# A helical minibinder against a Nocardia GFA family protein

The starting design was a 91-residue helical minibinder that rested mainly its second and third helices against a GFA family protein from Nocardia sp. NBC_01388. Every structure and every verdict on binding here came from computation, not experiment.

Target sequence: MDGKFLSSVLGAQQLRSQVDGGCLCGNIRFSATGAPDFPHLCSCEHCQRLSGAPVMSWVSFPSEGFEWTGPGGEPTWFETFPQICRGFCPSCGSTMASKGDEEGLVGVTMMSLDDHTSLVPERQSFRPNAVPWLPIVGAQD

Starting binder: NPSSEDEFYKRIAKRMAREILELAKKLGVTDKELIELLKDVIKRGDLRDLKEYLRYFYHVLPLPEKLKKQIKKYLKIAKRYIKEDRKRKRQ

Predicted structure:
């Protein structure tokens, strides 16, 4: 086997985009190999009450190539709309996932990512519900 | 071409929000949250926000059946356009 073949195999493996993430305690973890979709903030009531924060940050990944990899398996799912769920770690309380809104996608909270620095949300949903003491991402005056 | 297609989706979102708001007015709906969220889409043309708002209206708000039917129709259309836009941007 020549060195060109080995270099080609390693190069192809490094070209696959893989991100990893998890909850605070490590019980619930995930990996995703697909392209991220729609990094954004949300100030809806569900996001505010479920997190205790004025906004949550989200990004979705294709469910193909998304796996739960931690010792706790999948998060615990809570239904917020018919067939649309929010996921949290039952051990540490981290809110970290959503599913069911769009077939073929899994949502995660951006702060669950091990490396979130390359994803910059430029939009905020439910702006009319935002608190007045926190600037709105993507607002133009 | 990407910026002209972004403007297309913006115009579509605004039009759907206006039509739902007009039907709501004809039916006597005065829910302030619905009105504020639809005005937000009319101002900014955010199609993904429209999808989120329509889903909320359909499942949570006590609305006349005629209005819920139009909301459900436009929710399906918004989901289709979002999926099409996602495919285009993966190029």
């Amino acid at each position: 086997m020549d060195g060109k073949f080995l270099s080609s195999v390693l190069g192809a493996q490094q070209l696959r985009s893989q991100v990893d993430g998890g909850c605070l305690c490590g019980n619930i973890r995930f990996s995703a190999t697909g392209a991220p979709d729609f990094p954004h903030l949300c100030s809806c009531e569900h996001c505010q009450r479920l997190s205790g924060a004025p906004v949550m940050s989200w990004v979705s990944f294709p469910s193909e190539g998304f796996e739960w990899t931690g010792p706790g398996g999948e998060p615990t799912w809570f239904e917020t709309f018919p067939q649309i769920c929010r996921g949290f770690c039952p051990s540490c309380g981290s809110t970290m996932a959503s599913k069911g809104d769009e077939e073929g996608l899994v949502g995660v909270t951006m702060m669950s990512l091990d490396d979130h620095t390359s994803l910059v949300p430029e939009r905020q949903s439910f702006r009319p519900n935002a608190v007045p003491w926190l600037p709105i991402v993507g607002a133009q005056d | 071409n990407p910026s002209s297609e972004d403007e297309f989706y913006k115009r579509i979102a605004k039009r759907m929000a206006r039509e739902i708001l007009e039907l709501a007015k004809k039916l006597g709906v005065t829910d302030k949250e619905l009105i504020e969220l639809l005005k937000d889409v009319i101002k900014r043309g955010d199609l993904r926000d429209l999808k989120e708002y329509l889903r909320y209206f359909y499942h949570v708000l006590p609305l006349p059946e005629k209005l819920k039917k139009q909301i459900k129709k436009y929710l399906k259309i918004a989901k289709r356009y979002i999926k099409e836009d996602r495919k285009r941007k993966r190029q």

Helix 2 and the start of helix 3 lay along the target's stretch from Arg123 to Pro128, with binder Leu37, Glu52 and Tyr53 gathered around target Phe126. Farther along, helix 3 covered target Phe81, Pro82 and Ile84. Binder Arg48, Lys51 and Arg55, with Arg86 from helix 4, formed salt bridges to an acidic patch made of target Asp37, Asp101 and Glu102.

Each round made substitutions in the current lead, the best design up to that point, and was judged against it.

## Helix 3 and the loop before it

Round 1 changed binder Asp46 to Leu, in the loop where the aspartate formed a salt bridge with target Arg123. The modelled interaction stayed about the same, and the starting design remained the current lead. Leucine lay against Arg123 instead, while new contacts appeared elsewhere, including a hydrogen bond from binder Glu52 to target Ser125. The original salt bridge seemed replaceable.

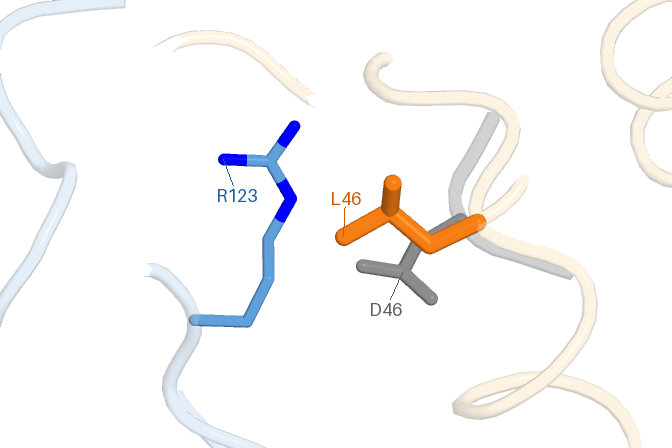
Asp46 to Leu beside target Arg123, with the old side chain in gray, the new one in orange and the target in blue. In every panel, a dashed line is a polar contact in that particular model; only those that persist from model to model count as bonds in the text.

In round 2, the substitution was Glu52 to Ser in helix 3. The glutamate had touched target Phe126 while sitting close to target Asp101. The modelled interaction got stronger, and Ser52 was carried forward. Serine kept the Phe126 contact without placing one negative charge beside another. Relief of that repulsion probably outweighed the packing lost elsewhere, including that of binder Tyr56 and Val60 on target Phe81.

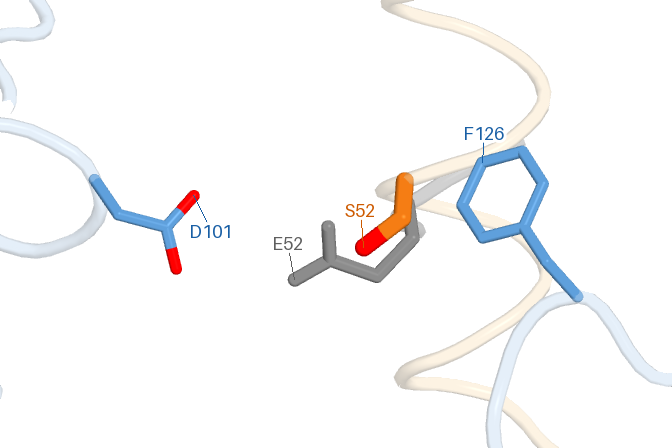
Glu52 to Ser, with target Asp101 and Phe126.

Round 3 tried His59 to Ile, where the binder's histidine ring rested on target Phe81 and Pro82. This weakened the modelled interaction, so histidine stayed. Isoleucine reached the same residues, but amid other shifts binder Ser52 lost target Phe126 and binder Arg55 lost Phe81. A branched aliphatic side chain may fit this surface less well than a flat ring.

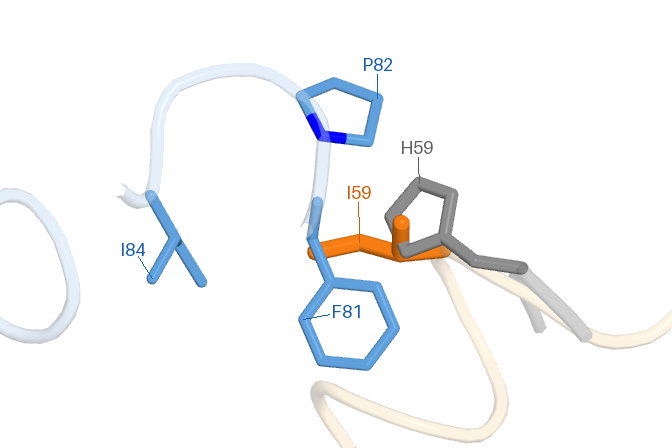
His59 to Ile, with target Phe81, Pro82 and Ile84.

Binder Tyr53 packed against target Phe126 and hydrogen-bonded to its backbone. Round 4 changed Tyr53 to Arg. The modelled interaction came out weaker, and the substitution was dropped. Arginine still touched Phe126 but made no such bond. Binder Asp49 took up bonding to that backbone, giving up its own hydrogen bond to target Ser125. Tyrosine's pairing of a ring with a well-placed hydroxyl was apparently hard to replace.

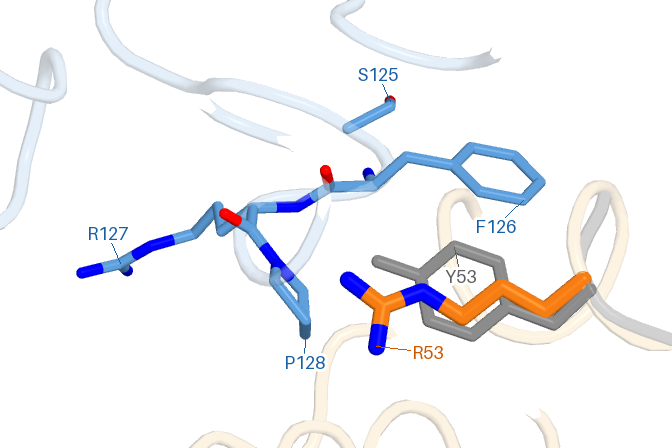
Tyr53 to Arg, with target Ser125, Phe126, Arg127 and Pro128.

Round 5 combined Lys43 to Leu, Asp46 to Pro and His59 to Tyr. Binder Lys43, in helix 2, had no lasting contact with the target. Asp46 paired with target Arg123, and His59 lay on target Phe81 and Pro82. Together the substitutions strengthened the modelled interaction, and all three entered the current lead.

Leu43 stayed clear of the target, Pro46 rested against Arg123, and Tyr59 kept the histidine's partners. Binder Arg86 traded its salt bridge with target Asp37 for a hydrogen bond to the backbone of target Glu103. Proline may have stiffened the loop and tyrosine may have offered a broader ring, but no single substitution could be credited.

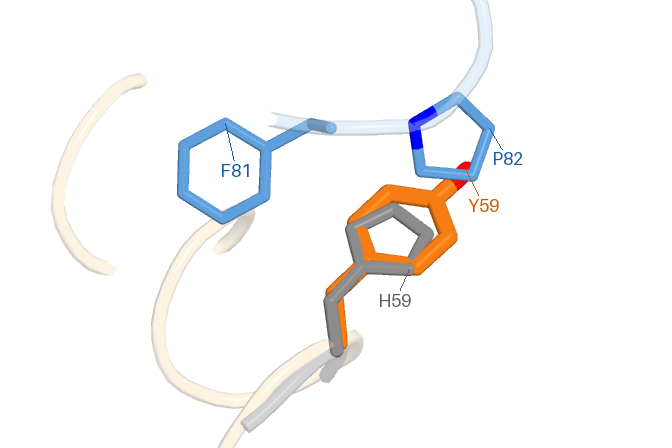
His59 to Tyr, with target Phe81 and Pro82.

Round 6 paired Asp49 to Glu with Tyr59 to Leu, at opposite ends of helix 3. Binder Asp49 had touched and hydrogen-bonded to target Ser125, while Tyr59 covered target Phe81 and Pro82. The modelled interaction became far weaker, and neither was kept.

Glu49 reached target Arg127 for a salt bridge but lost the hydrogen bond. Leu59 only grazed Pro82 and no longer met Phe81, and several contacts elsewhere fell away. Losing the ring would fit the isoleucine result, although this round could not separate the two effects.

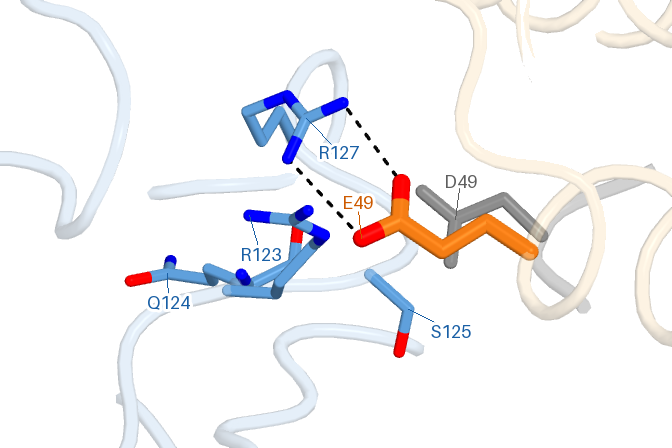
Asp49 to Glu, with target Arg123, Gln124, Ser125 and Arg127.

## Helix 2 and the loop leading into it

Round 7 made the substitution Arg44 to Glu. The binder's arginine had formed a salt bridge with target Asp141 but also pressed against target Arg127, which carries the same charge. A stronger modelled interaction followed, and Glu44 joined the current lead. The glutamate paired with Arg127, while binder Asp40 and Asp49 gained contacts with target Arg123. Either the new attraction or the removal of a positive charge from this basic region could have explained the gain.

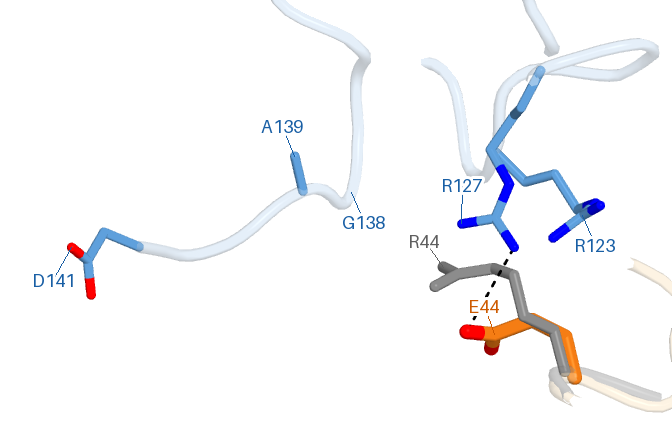
Arg44 to Glu, with target Arg123, Arg127 and Asp141.

In round 8, Glu36 to Asp shortened a binder side chain that leaned on target Pro128. The modelled interaction was essentially unchanged, and Glu36 stayed. Aspartate kept both the charge and the contact, so the extra length seemed to matter little.

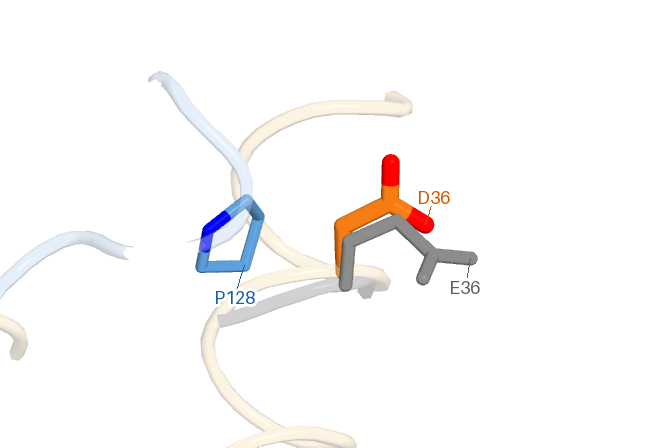
Glu36 to Asp, with target Pro128.

Round 9 changed Thr30 to Asp, at a binder loop position with no persistent target contact. The modelled interaction held level, leaving the current lead in place. Aspartate found no partner on the target either, and the loss of packing between binder Glu44 and target Arg127 had no evident cost.

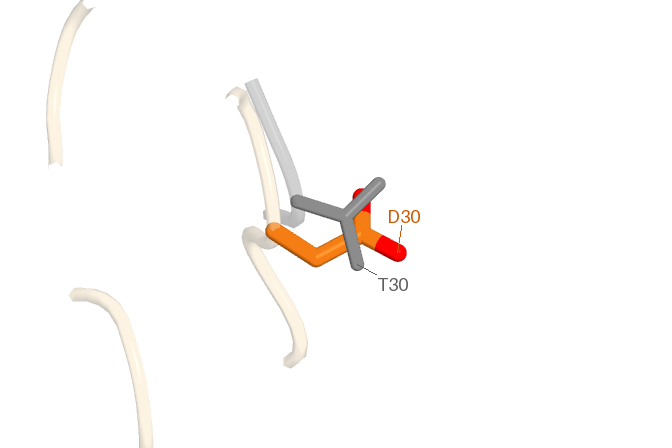
Thr30 to Asp, with no target residue near enough to be drawn.

## The later part of helix 3, and helix 4

Round 10 tested Tyr56 to Leu, where the binder's tyrosine only brushed target Phe81 and Phe126. The modelled interaction grew neither stronger nor weaker, and tyrosine was retained. Leucine made the same glancing contacts, suggesting that the ring had contributed little here.

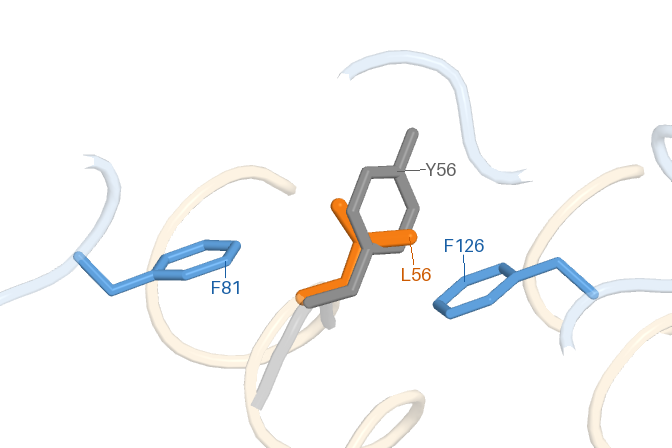
Tyr56 to Leu, with target Phe81 and Phe126.

Round 11 brought together Phe57 to Ile and Lys83 to Gln. Binder Phe57, in helix 3, had no regular contact with the target, whereas Lys83, in helix 4, formed a salt bridge with target Glu103. The modelled interaction strengthened, and both were carried forward.

Ile57 remained out of contact, Gln83 merely skimmed target Glu102 and Glu103, and binder Arg86 regained its salt bridge with target Asp37. With one bridge exchanged for another, the contacts did not clearly explain the gain or show which substitution produced it.

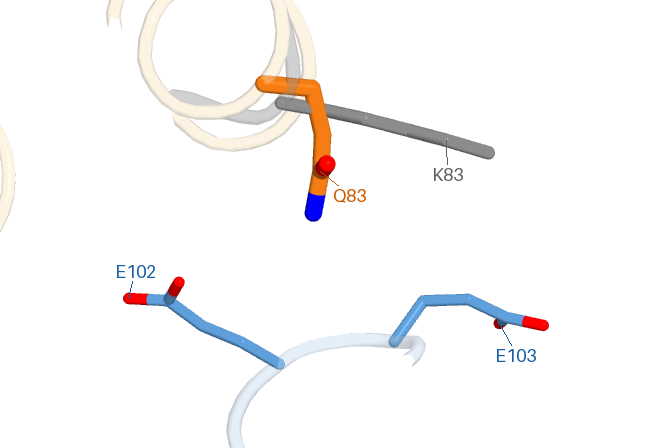
Lys83 to Gln, with target Glu102 and Glu103.

## Helix 2 along the target's Arg123 to Pro128 stretch

Binder Leu37 nestled against target Phe126 and Pro128, and round 12 changed Leu37 to Lys. The modelled interaction weakened, so leucine stayed. Lysine still touched Phe126 and added a hydrogen bond to target Asn129, but lost Pro128. An exposed hydrogen bond was probably poor compensation for nonpolar packing across both rings.

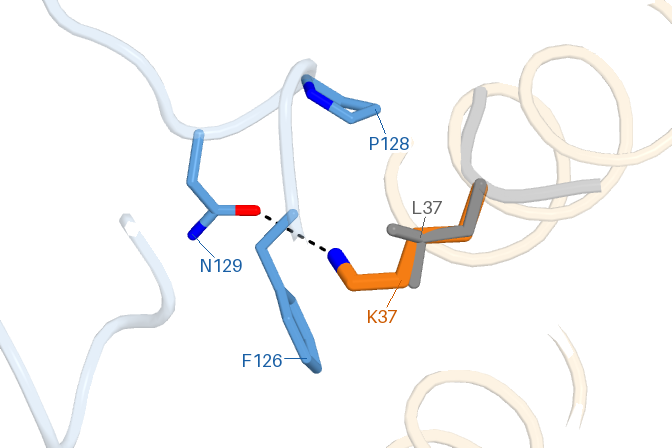
Leu37 to Lys, with target Phe126, Pro128 and Asn129.

Round 13 tried Glu44 to Tyr. In the current lead, this glutamate formed salt bridges with target Arg123 and Arg127. There was no appreciable change in the modelled interaction, and Glu44 remained. Tyrosine lay against Arg127, and binder Asp49 gained a salt bridge to that arginine, while Asp40 and Asp49 lost contacts with Arg123. The neighbouring acid may have made up for the missing charge.

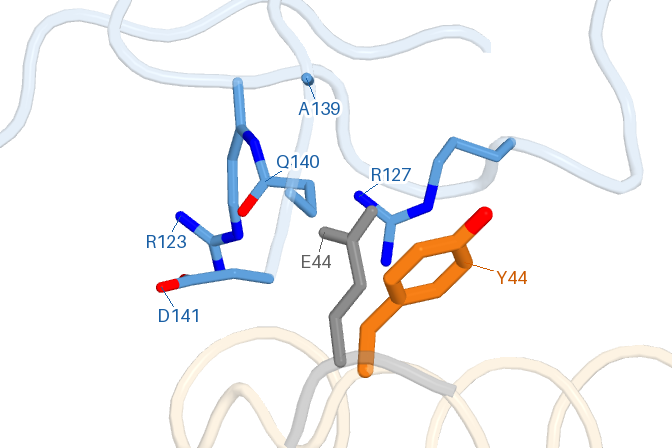
Glu44 to Tyr, with target Arg123, Arg127 and Asp141.

In round 14, Glu44 to Asn replaced the same salt-bridging residue with a shorter, neutral one. The modelled interaction remained comparable, and the substitution was not adopted. Asparagine scarcely reached either target arginine, and binder Asp49 again paired with Arg127. Since even this served, the gain in round 7 probably came mostly from removing the binder's arginine.

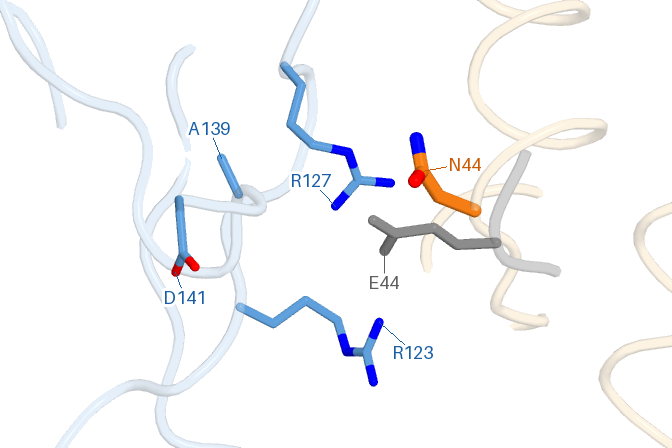
Glu44 to Asn, with target Arg123 and Arg127.

## Helix 1

Round 15 combined Pro2 to Met and Lys25 to Glu, at binder positions that made no sustained contact with the target. The modelled interaction barely moved, and neither was kept. The new side chains also stayed off the target, which likely explains why even a charge reversal had so little effect.

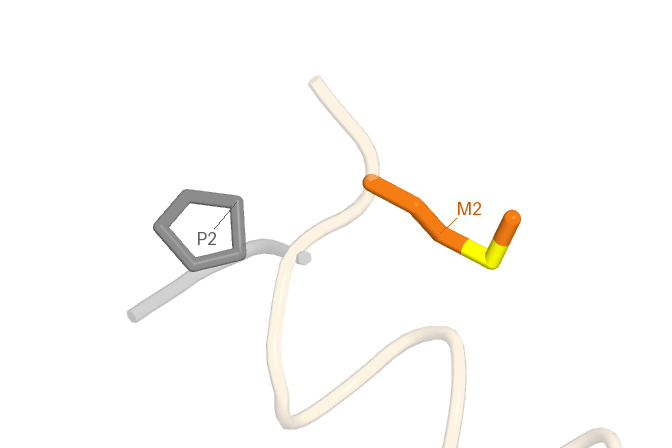
Pro2 to Met, with the old binder overlaid on the new pose and no target residue near enough to be drawn.

## The polar contacts of helices 2, 3 and 4

Round 16 made the substitutions Lys51 to Met, Tyr53 to Phe and Arg86 to Lys. Binder Lys51 had paired with target Asp101 and Glu102, and Tyr53 had held target Phe126 by packing and a backbone hydrogen bond. Arg86 had bridged target Asp37 and Glu102, bonded to the Glu103 backbone and touched Leu105. The modelled interaction got weaker, and the set was discarded.

Met51 only rested against Glu102. Phe53, lacking a hydroxyl, kept the packing but lost the hydrogen bond. Lys86 retained just the Glu102 bridge, as might be expected when a single amino group replaces arginine's broad guanidinium. Each substitution removed polar contacts, so any of them could have contributed.

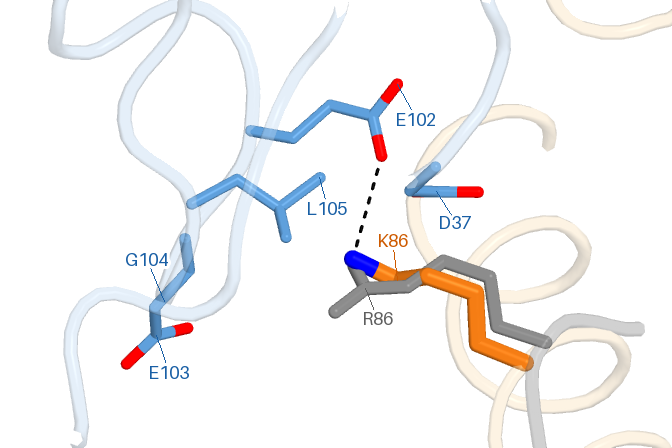
Arg86 to Lys, with target Asp37, Glu102, Glu103 and Leu105.

Round 17 tested Asp49 to Glu alone. The binder's aspartate now formed a salt bridge with target Arg123 as well as its hydrogen bond to target Ser125. The modelled interaction was about as strong as before, and Asp49 stayed. Glutamate lost the hydrogen bond but reached both Arg123 and Arg127, while binder Asp40, Glu44 and Arg86 each lost a salt bridge. This pointed to Tyr59 to Leu as the main cause of the large decline in round 6, although the surrounding sequence had since changed.

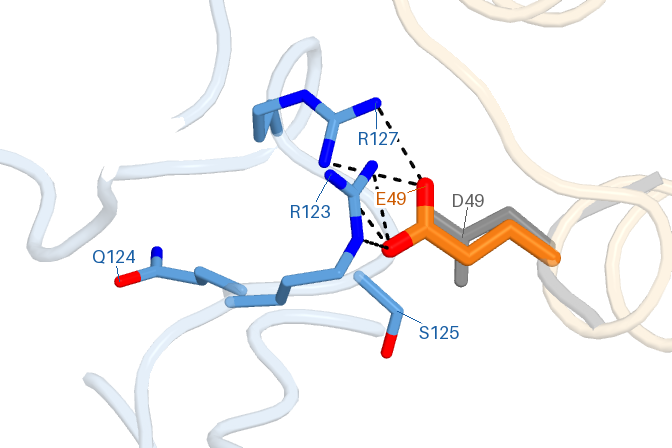
Asp49 to Glu, with target Arg123, Ser125 and Arg127.

Round 18 joined Glu44 to Phe with Gln83 to Ala. Binder Glu44 had bridged target Arg123 and Arg127, and Gln83 had lightly touched target Glu102 and Glu103. The pair left the modelled interaction much as it was and was not adopted. Phe44 leaned on Arg127, which again paired with binder Asp49, and Ala83 lost touch with the target. Neither original side chain appeared essential.

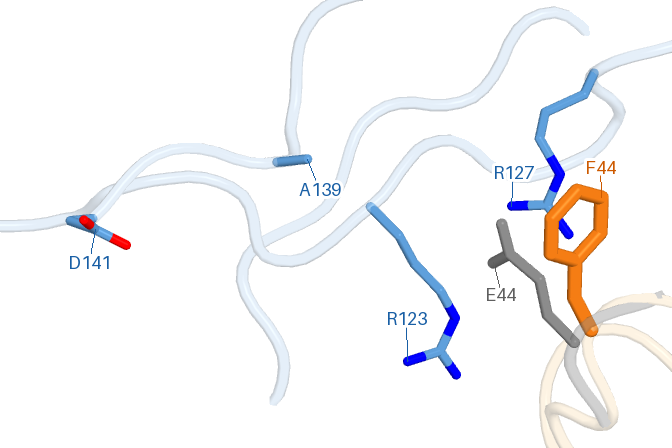
Glu44 to Phe, with target Arg123, Arg127 and Asp141.

## The whole interface

The best design overall was the one from round 11. It carried Lys43 to Leu, Arg44 to Glu, Asp46 to Pro, Glu52 to Ser, Phe57 to Ile, His59 to Tyr and Lys83 to Gln. Its modelled interaction was far stronger than that of the starting design, and its interface was predicted with confidence.

Final binder: NPSSEDEFYKRIAKRMAREILELAKKLGVTDKELIELLKDVILEGPLRDLKSYLRYIYYVLPLPEKLKKQIKKYLKIAKRYIQEDRKRKRQ

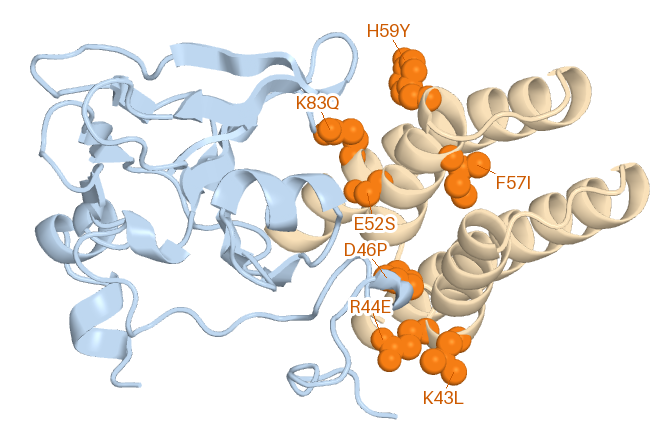
The final complex, with the target in pale blue, the binder in pale orange and the side chains that differ from the start as orange spheres.

The predictions favored close packing on the target's exposed rings. Around target Phe126 and Pro128, that meant a nonpolar leucine at binder position 37 and a tyrosine at 53, whose hydroxyl could reach the backbone. Over target Phe81 and Pro82, they favored an aromatic ring at binder position 59, with tyrosine in the best design. Designs with lysine at 37, arginine at 53, or isoleucine or leucine at 59 all had weaker predicted binding.

They also favored avoiding like charges across the interface. A small neutral residue suited binder position 52, near target Asp101. Position 44, beside target Arg127, accepted acidic, neutral polar and aromatic side chains, with arginine the one to avoid. Binder Asp40 and either acid at 49 complemented the target's arginines. Opposite the target's acidic patch, the best design kept Arg48, Lys51, Arg55 and Arg86, though none was tested alone. Individual salt bridges often proved exchangeable, so the predictions favored preserving the ring contacts and matching each region's charge over simply adding more bridges.